# A minibinder for the Tetrahymena oxalate/formate antiporter protein

The target is the oxalate/formate antiporter protein of Tetrahymena thermophila, or possibly one domain of it.

Target sequence: MKKIGNEGASGLNSALANCINLSNLTLNLCFNQIGEVGASGLGSALANCINLSNLTLDLDRNQIGAIGASGLGSALANCINLSNLTLSLSQKQFICFGL

Starting binder: MKKKVSIPLFFEGEDKDEEEKFIEIILEGLDEEEIEKFLKKFLKFLKKDYPDYDVEFDIKKGEIYFKKR

The predicted pose of the binder on its target:
């Protein structure tokens, strides 16, 4: 309906996976009914963006759950050049993973 | 030739159902060809996943609109 869900997120993730020269990415995806599959896929796609240094990702008010958050975090750990991460899940922001 | 591109996505219609931006994507570090490739692929998926909508990219504004049929 007015939300992209896991299916729309899959399309976004597929398109982002080809953006290997991407250096900065801001994604405002609040309130889009994205589940654990969409969130994990996003992390995997961004791991292909080897030049990504700054990521702001707003996933508040979605349905990613603990499994989705863990999958996203594990995949983002493979972003070797990532120095700044702002990750908003539900109600809390995480500290930078690039440490 | 590298650019900073903001691509908001909107639902539009006479019903005022979705005038607000529901997704915003901001990309930096891509050249024009890479941006076009991203948009082509993303639009292909959106058109396939939302057959009840006319999904269009406004080149002048750099925005994606969902117009319900």
């Amino acid at each position: 309906m007015k939300k992209i869900g896991n299916e729309g997120a899959s399309g976004l993730n597929s398109a982002l996976a080809n953006c290997i020269n991407l250096s900065n990415l801001t994604l405002n995806l609040c309130f889009n009914q994205i589940g654990e599959v969409g969130a994990s896929g996003l992390g995997s796609a961004l791991a292909n963006c080897i030049n990504l240094s700054n990521l702001t990702l707003d996933l508040d008010r979605n349905q990613i759950g603990a499994i989705g958050a863990s999958g996203l975090g594990s995949a983002l750990a493979n972003c070797i050049n990532l120095s700044n991460l702002t990750l908003s899940l539900s109600q809390k922001q995480f500290i930078c993973f690039g440490l | 030739m590298k650019k900073k591109v903001s691509i908001p996505l909107f639902f539009e219609g006479e019903d005022k159902d979705e005038e607000e931006k529901f997704i915003e994507i901001i990309l930096e570090g891509l050249d024009e060809e890479e941006i076009e490739k991203f948009l082509k692929k993303f639009l292909k998926f959106l058109k396939k996943d939302y057959p009840d909508y006319d999904v269009e990219f406004d080149i002048k504004k750099g925005e994606i609109y969902f117009k319900k049929r």

Every structure and every effect on binding described here comes from computation, not experiment.

## The paired strand and its neighboring helix

The first trial makes Asp17→Asn/Glu28→Leu/Glu34→Gln in the starting binder, the parent until a variant betters it. Asp17 has no lasting contact, Glu28 pairs its backbone with target Ser23 and Asn24, and Glu34 hydrogen-bonds to target Asn21. Predicted binding suffers badly. Leu28 keeps the pairing, but Gln34 loses the bond to Asn21, perhaps because an amide is a weaker acceptor than a carboxylate.

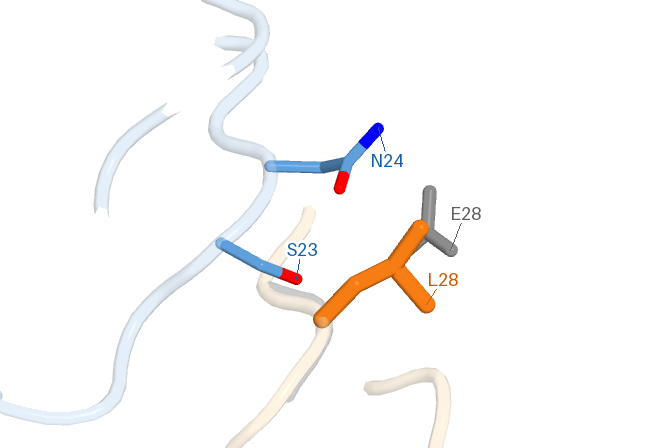
Glu28→Leu beside target Ser23 and Asn24, with the old side chain gray, the new one orange and target residues blue. Throughout, dashed lines are the polar contacts of just the one model drawn; the text follows the consensus of the predictions, so the two can differ.

The Phe11→Thr/Glu24→Asn/Glu34→Leu change replaces residues that meet target Lys2, Asn28 and Asn21, respectively. It is predicted to hurt binding severely. The binder cannot be placed reliably, so the cause is uncertain, although leucine's side chain cannot supply Glu34's hydrogen bond.

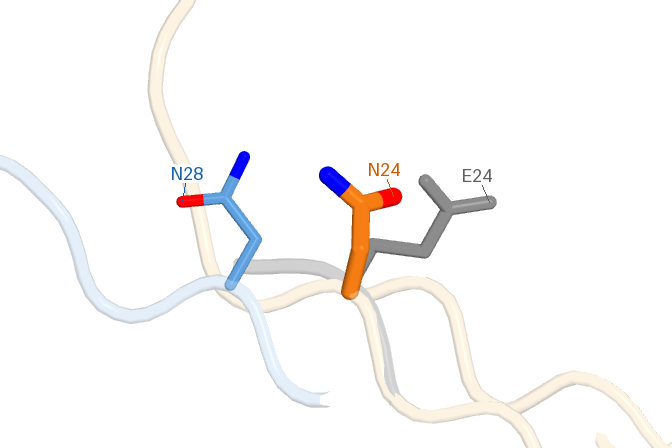
Glu24→Asn beside target Asn28.

Asp17→Ala/Glu18→Tyr/Phe42→Ile/Phe45→Ile alters loop residues without stable contacts and helix rings that cover target Gly11, Leu12 and Ser14. With these mutations, the modelled complex seems far looser. No dependable arrangement emerges; isoleucine may cover the shallow surface around a glycine less well than a flat ring.

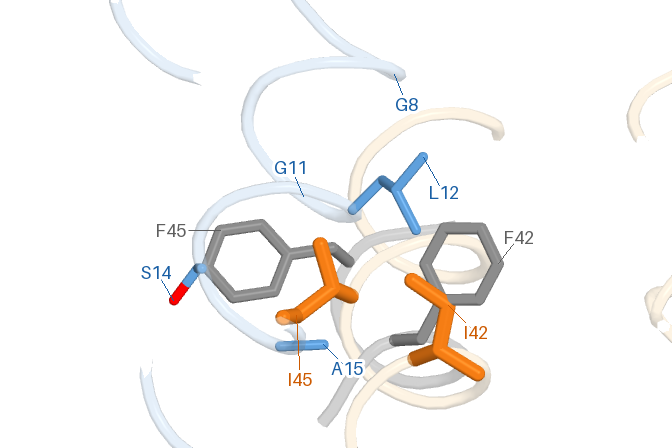
Phe42→Ile/Phe45→Ile facing target Gly11, Leu12 and Ser14.

In Phe22→Leu/Phe42→Gln, the outgoing Phe22 touches target Ile4, while Phe42 covers target Gly11 and Leu12. This binder is expected to bind much less avidly than the parent. Leu22 retains Ile4 and adds target Lys3, whereas Gln42 loses Gly11, making the polar glutamine the likelier cause.

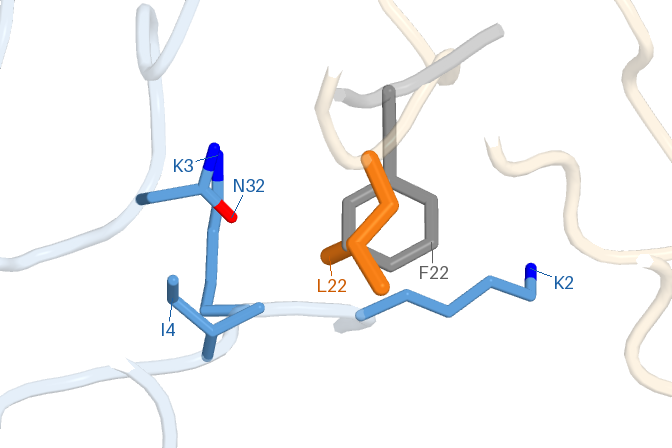
Phe22→Leu near target Lys3, Ile4 and Asn32.

Variant Glu18→Arg/Glu28→Ala/Leu30→Phe changes the unengaged Glu18, the strand-paired Glu28, and Leu30, which nestles against target Cys19, Asn21 and Leu22. Computed affinity falls far below the parent's. The ring may crowd that site, but there is no trustworthy structure to confirm this.

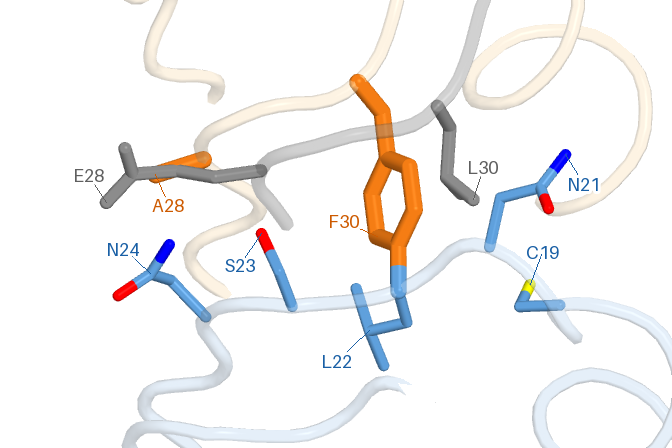
Glu28→Ala/Leu30→Phe beside target Cys19 and Asn21 through Asn24.

Consider Ile26→Leu/Phe42→Tyr, where Ile26 lies against target Thr26 and Phe42 against target Gly11 and Leu12. Predicted binding drops steeply. Those contacts survive and Tyr42 adds target Ala15, while binder Asp49 leaves target Glu7. Such modest shifts do not explain the size of the loss.

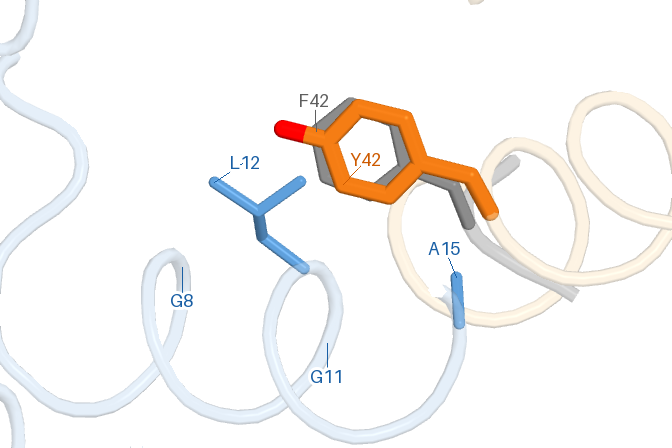
Phe42→Tyr facing target Gly11, Leu12 and Ala15.

The next change is Met1→Gly/Ile23→Gly/Ile26→Thr/Phe45→Glu. Binder Met1 has no regular partner; Ile23 touches target Ile4, Leu29 and Asn32, Ile26 target Thr26, and Phe45 target Gly11 and Ser14. The change helps predicted binding, and this design becomes the parent. Gly23 only grazes the target, binder Thr26 keeps its backbone pairing, and Glu45 retains Gly11. Elsewhere, binder Glu20, Ile25 and Tyr50 gain target Met1, Leu12 and Gly8, respectively. Removing bulk may let the partners settle closer, though no single mutation can be credited.

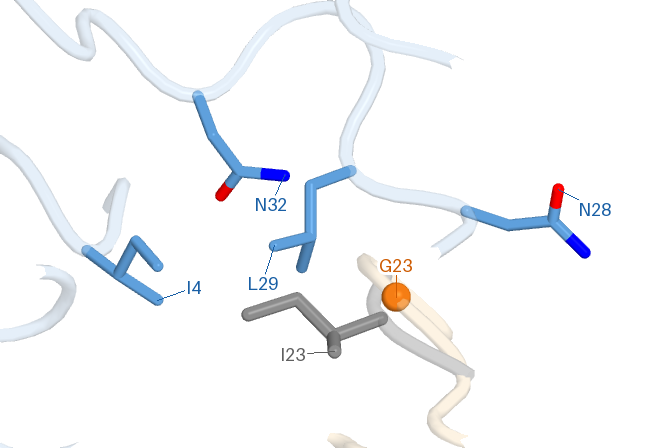
Ile23→Gly near target Ile4, Asn28, Leu29 and Asn32.

## The hydrophobic center and its rim

Glu24→Gln/Ile25→Tyr replaces Glu24, backbone-paired with target Asn28, and Ile25, which touches target Leu12 and Leu27. With this pair, the modelled complex seems more loosely bound. The pairing holds and Tyr25 also reaches target Leu16 and Leu29, but binder Phe38 loses target Leu12 and Phe42 loses target Gly11. The larger ring probably displaces its neighbors.

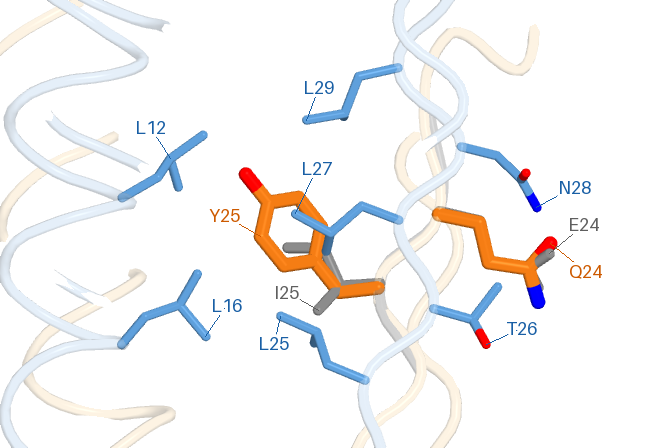
Glu24→Gln/Ile25→Tyr among target Leu12, Leu16, Leu27, Asn28 and Leu29.

Ile25→Met/Leu27→Tyr/Phe38→Tyr changes Ile25 again, along with binder Leu27, which rests on target Leu22, and Phe38, which spans target Leu12, Ala15, Leu16 and Cys19. The binder is expected to bind far less avidly than the parent. Its placement is unresolved; added bulk and hydroxyl groups plausibly suit this nonpolar patch poorly.

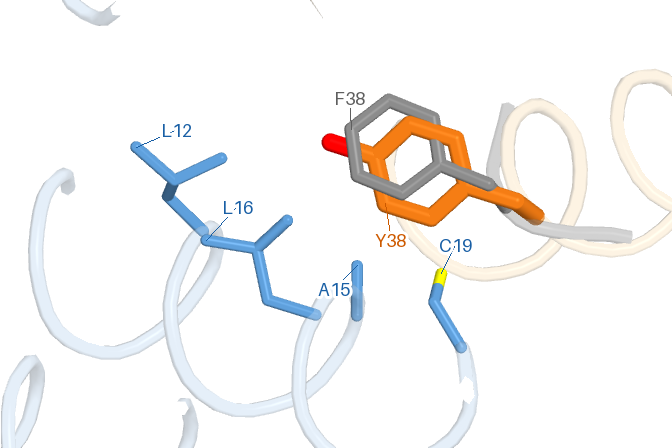
Phe38→Tyr, overlaid on the parent's pose, with target Leu12, Ala15, Leu16 and Cys19.

In variant Phe11→Leu/Gly29→Met/Asp49→Asn, the outgoing Phe11 touches target Lys2 and Lys3, Gly29 brushes target Asn21 and Ser23, and Asp49 meets target Glu7. Computed affinity roughly matches that of the parent, which is retained. Leu11 shifts to target Met1, Asn49 hydrogen-bonds to Glu7's backbone, and Met29 covers target Cys19, Asn21 and Leu22. Binder Leu30 surrenders Cys19 and Leu22, however, suggesting that packing is merely traded.

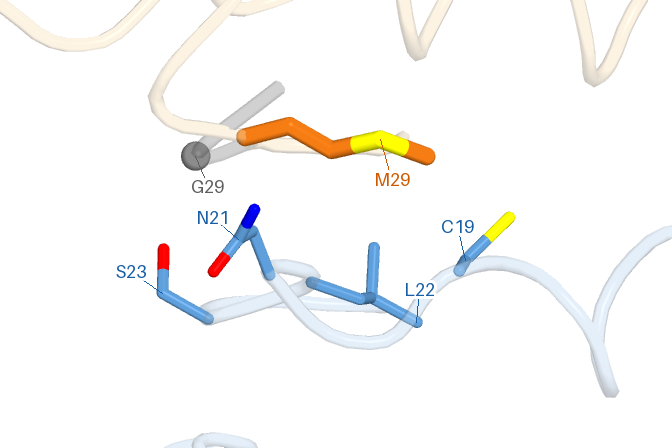
Gly29→Met beside target Cys19, Asn21, Leu22 and Ser23.

Take Phe11→Tyr/Thr26→Leu/Phe38→Tyr, at positions facing the target's Lys2 and Lys3, its Thr26 backbone and its helix, respectively. Predicted binding weakens. Tyr11 touches target Met1 and Lys2, and Leu26 adds packing against target Thr26, but Tyr38 loses target Leu12. A hydroxyl at position 38 again looks unfavorable, though it is not tested alone.

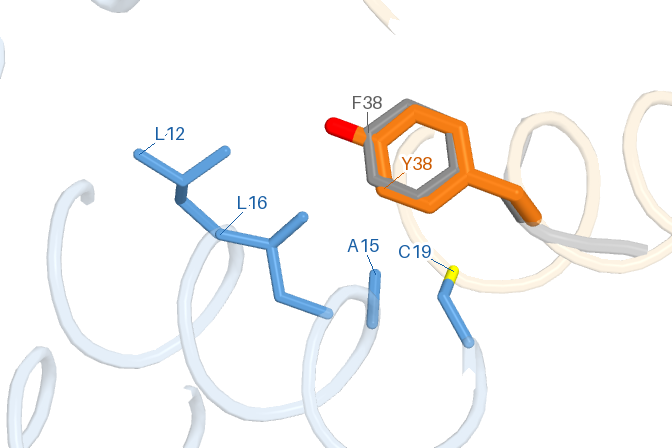
Phe38→Tyr facing target Leu12, Ala15, Leu16 and Cys19.

The Ile25→Leu/Phe42→His change affects residues that both touch target Leu12. It is predicted to hurt binding. Binder Leu25 preserves isoleucine's contacts, while His42 loses target Gly11, as glutamine does. The smaller, more polar ring probably covers the target helix less well.

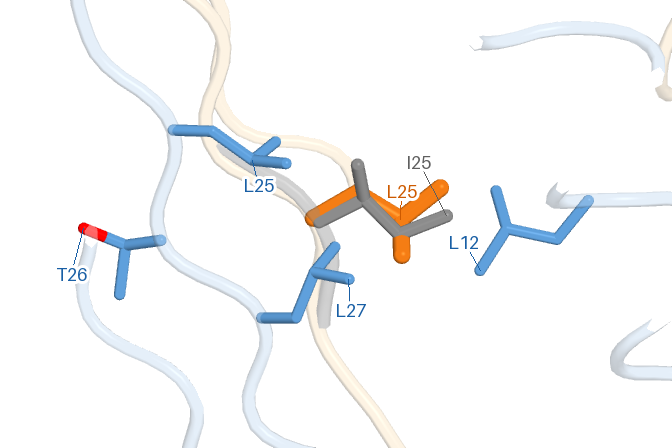
Ile25→Leu near target Leu12 and Leu27.

## Around the target's amino terminus

Glu24→His/Gly29→Gln/Tyr50→Arg revisits the strand positions near target Asn28 and Ser23. It also removes Tyr50, which touches target Lys2, Ile4 and Gly8 and hydrogen-bonds to the backbone of target Lys3 and Ile4. With these mutations, the modelled complex seems looser. His24 stays paired, but Arg50 keeps only the Lys3 bond. Gln29 meets Ser23, while binder Glu28 loses its bonds to that residue. Lost ring packing and frayed strand pairing could both contribute.

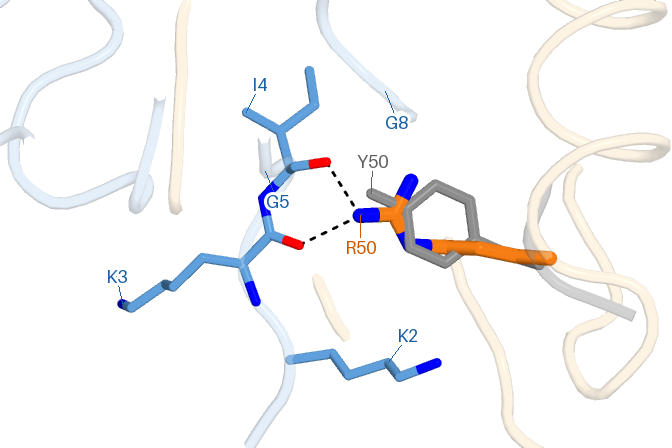
Tyr50→Arg near target Lys2, Lys3, Ile4 and Gly8.

In Phe11→Glu/Phe22→Leu/Lys37→Arg, the original Phe11 contacts target Lys2 and Lys3, Phe22 contacts target Ile4, and Lys37 has no persistent partner. This binder is expected to bind more avidly than the parent, and replaces it. Glu11 touches target Met1, binder Leu22 keeps Ile4 and the backbone hydrogen bond to target Asn32, and Arg37 stays unengaged. The contacts do not explain the gain, though a negative charge near the target's lysines may help.

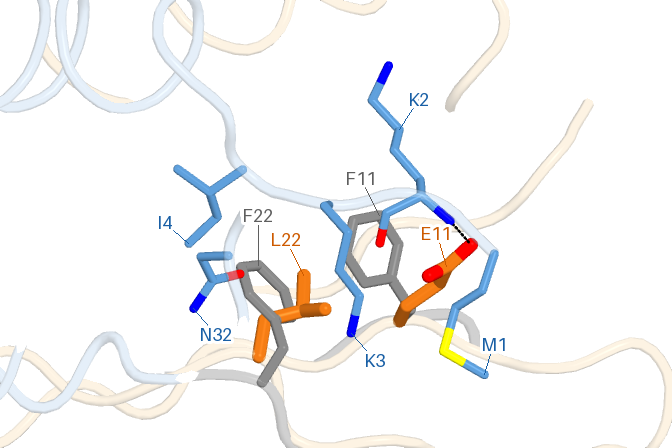
Phe11→Glu/Phe22→Leu beside target Met1 through Ile4 and Asn32.

Variant Glu12→Pro/Tyr50→Phe/Glu63→Arg replaces glutamates without stable contacts and Tyr50, which now hydrogen-bonds to the backbone of target Ile4 and Gly8. Computed affinity is about level, and the parent stays. Phe50 lies against both residues, while binder Glu11 loses target Met1. Nonpolar packing may compensate for the missing hydroxyl.

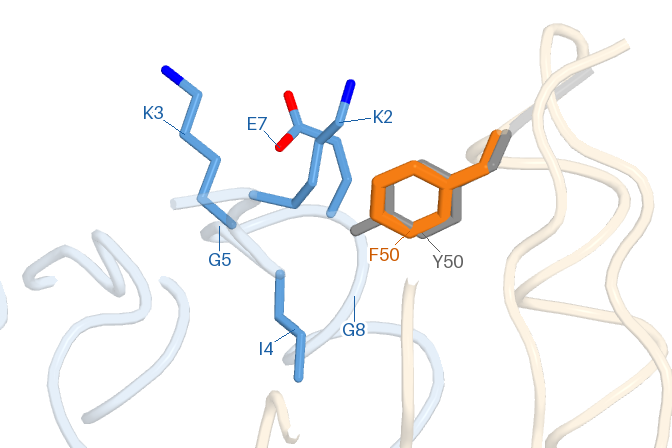
Tyr50→Phe near target Ile4, Glu7 and Gly8.

Consider Glu19→Val/Tyr50→Phe, which removes the same hydrogen bonds and replaces Glu19, a strand residue with no lasting target contact. Predicted binding improves, and both mutations are kept. Phe50 touches target Met1, Ile4, Glu7 and Gly8, and binder Leu22 also gains Met1. Val19 remains unengaged but may stabilize its strand, as β-branched residues often do. Since Phe50 also appears in a neutral variant, the accompanying mutations seem to matter.

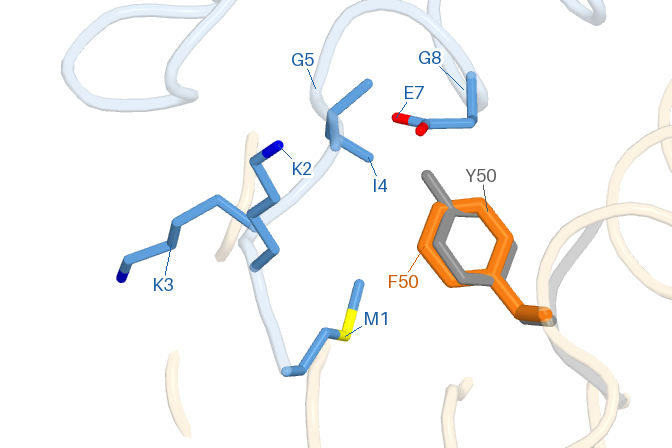
Tyr50→Phe among target Met1, Ile4, Glu7 and Gly8.

## The whole interface

The best design carries Met1→Gly/Phe11→Glu/Glu19→Val/Phe22→Leu/Ile23→Gly/Ile26→Thr/Lys37→Arg/Phe45→Glu/Tyr50→Phe and is predicted to bind far better than the start.

Final binder: GKKKVSIPLFEEGEDKDEVEKLGEITLEGLDEEEIERFLKKFLKELKKDFPDYDVEFDIKKGEIYFKKR

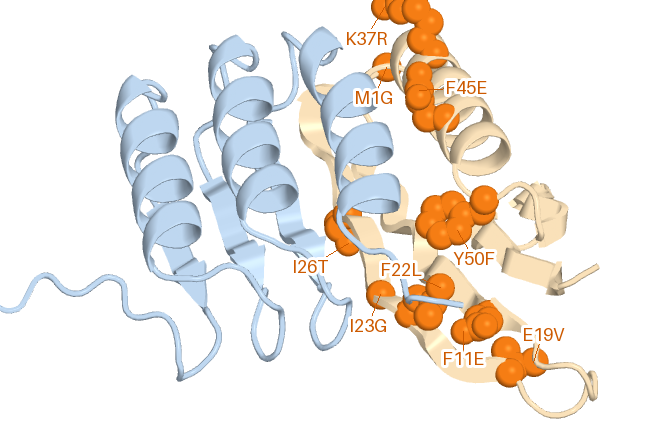
The final complex, with the target pale blue, the binder pale orange and side chains that differ from the start as orange spheres.

The predictions favor a binder strand that pairs through the backbone at positions 24, 26 and 28, with nonpolar Ile25, Leu27 and Leu30 facing the target's leucines. On the binder helix, they favor Phe38 and Phe42 over the target helix, and Glu34 hydrogen-bonded to target Asn21. The target's amino-terminal segment suits leucine at binder position 22 and an aromatic ring at 50, while positions 23, 26 and 45 accept smaller or more polar residues.

Because mutations always come in groups, the cautions are inferences: avoid added bulk at binder positions 25, 27 and 30, polar groups at 38 and 42, arginine at 50, and loss of the carboxylate at 34. A new contact appears to offer little when it displaces an existing one.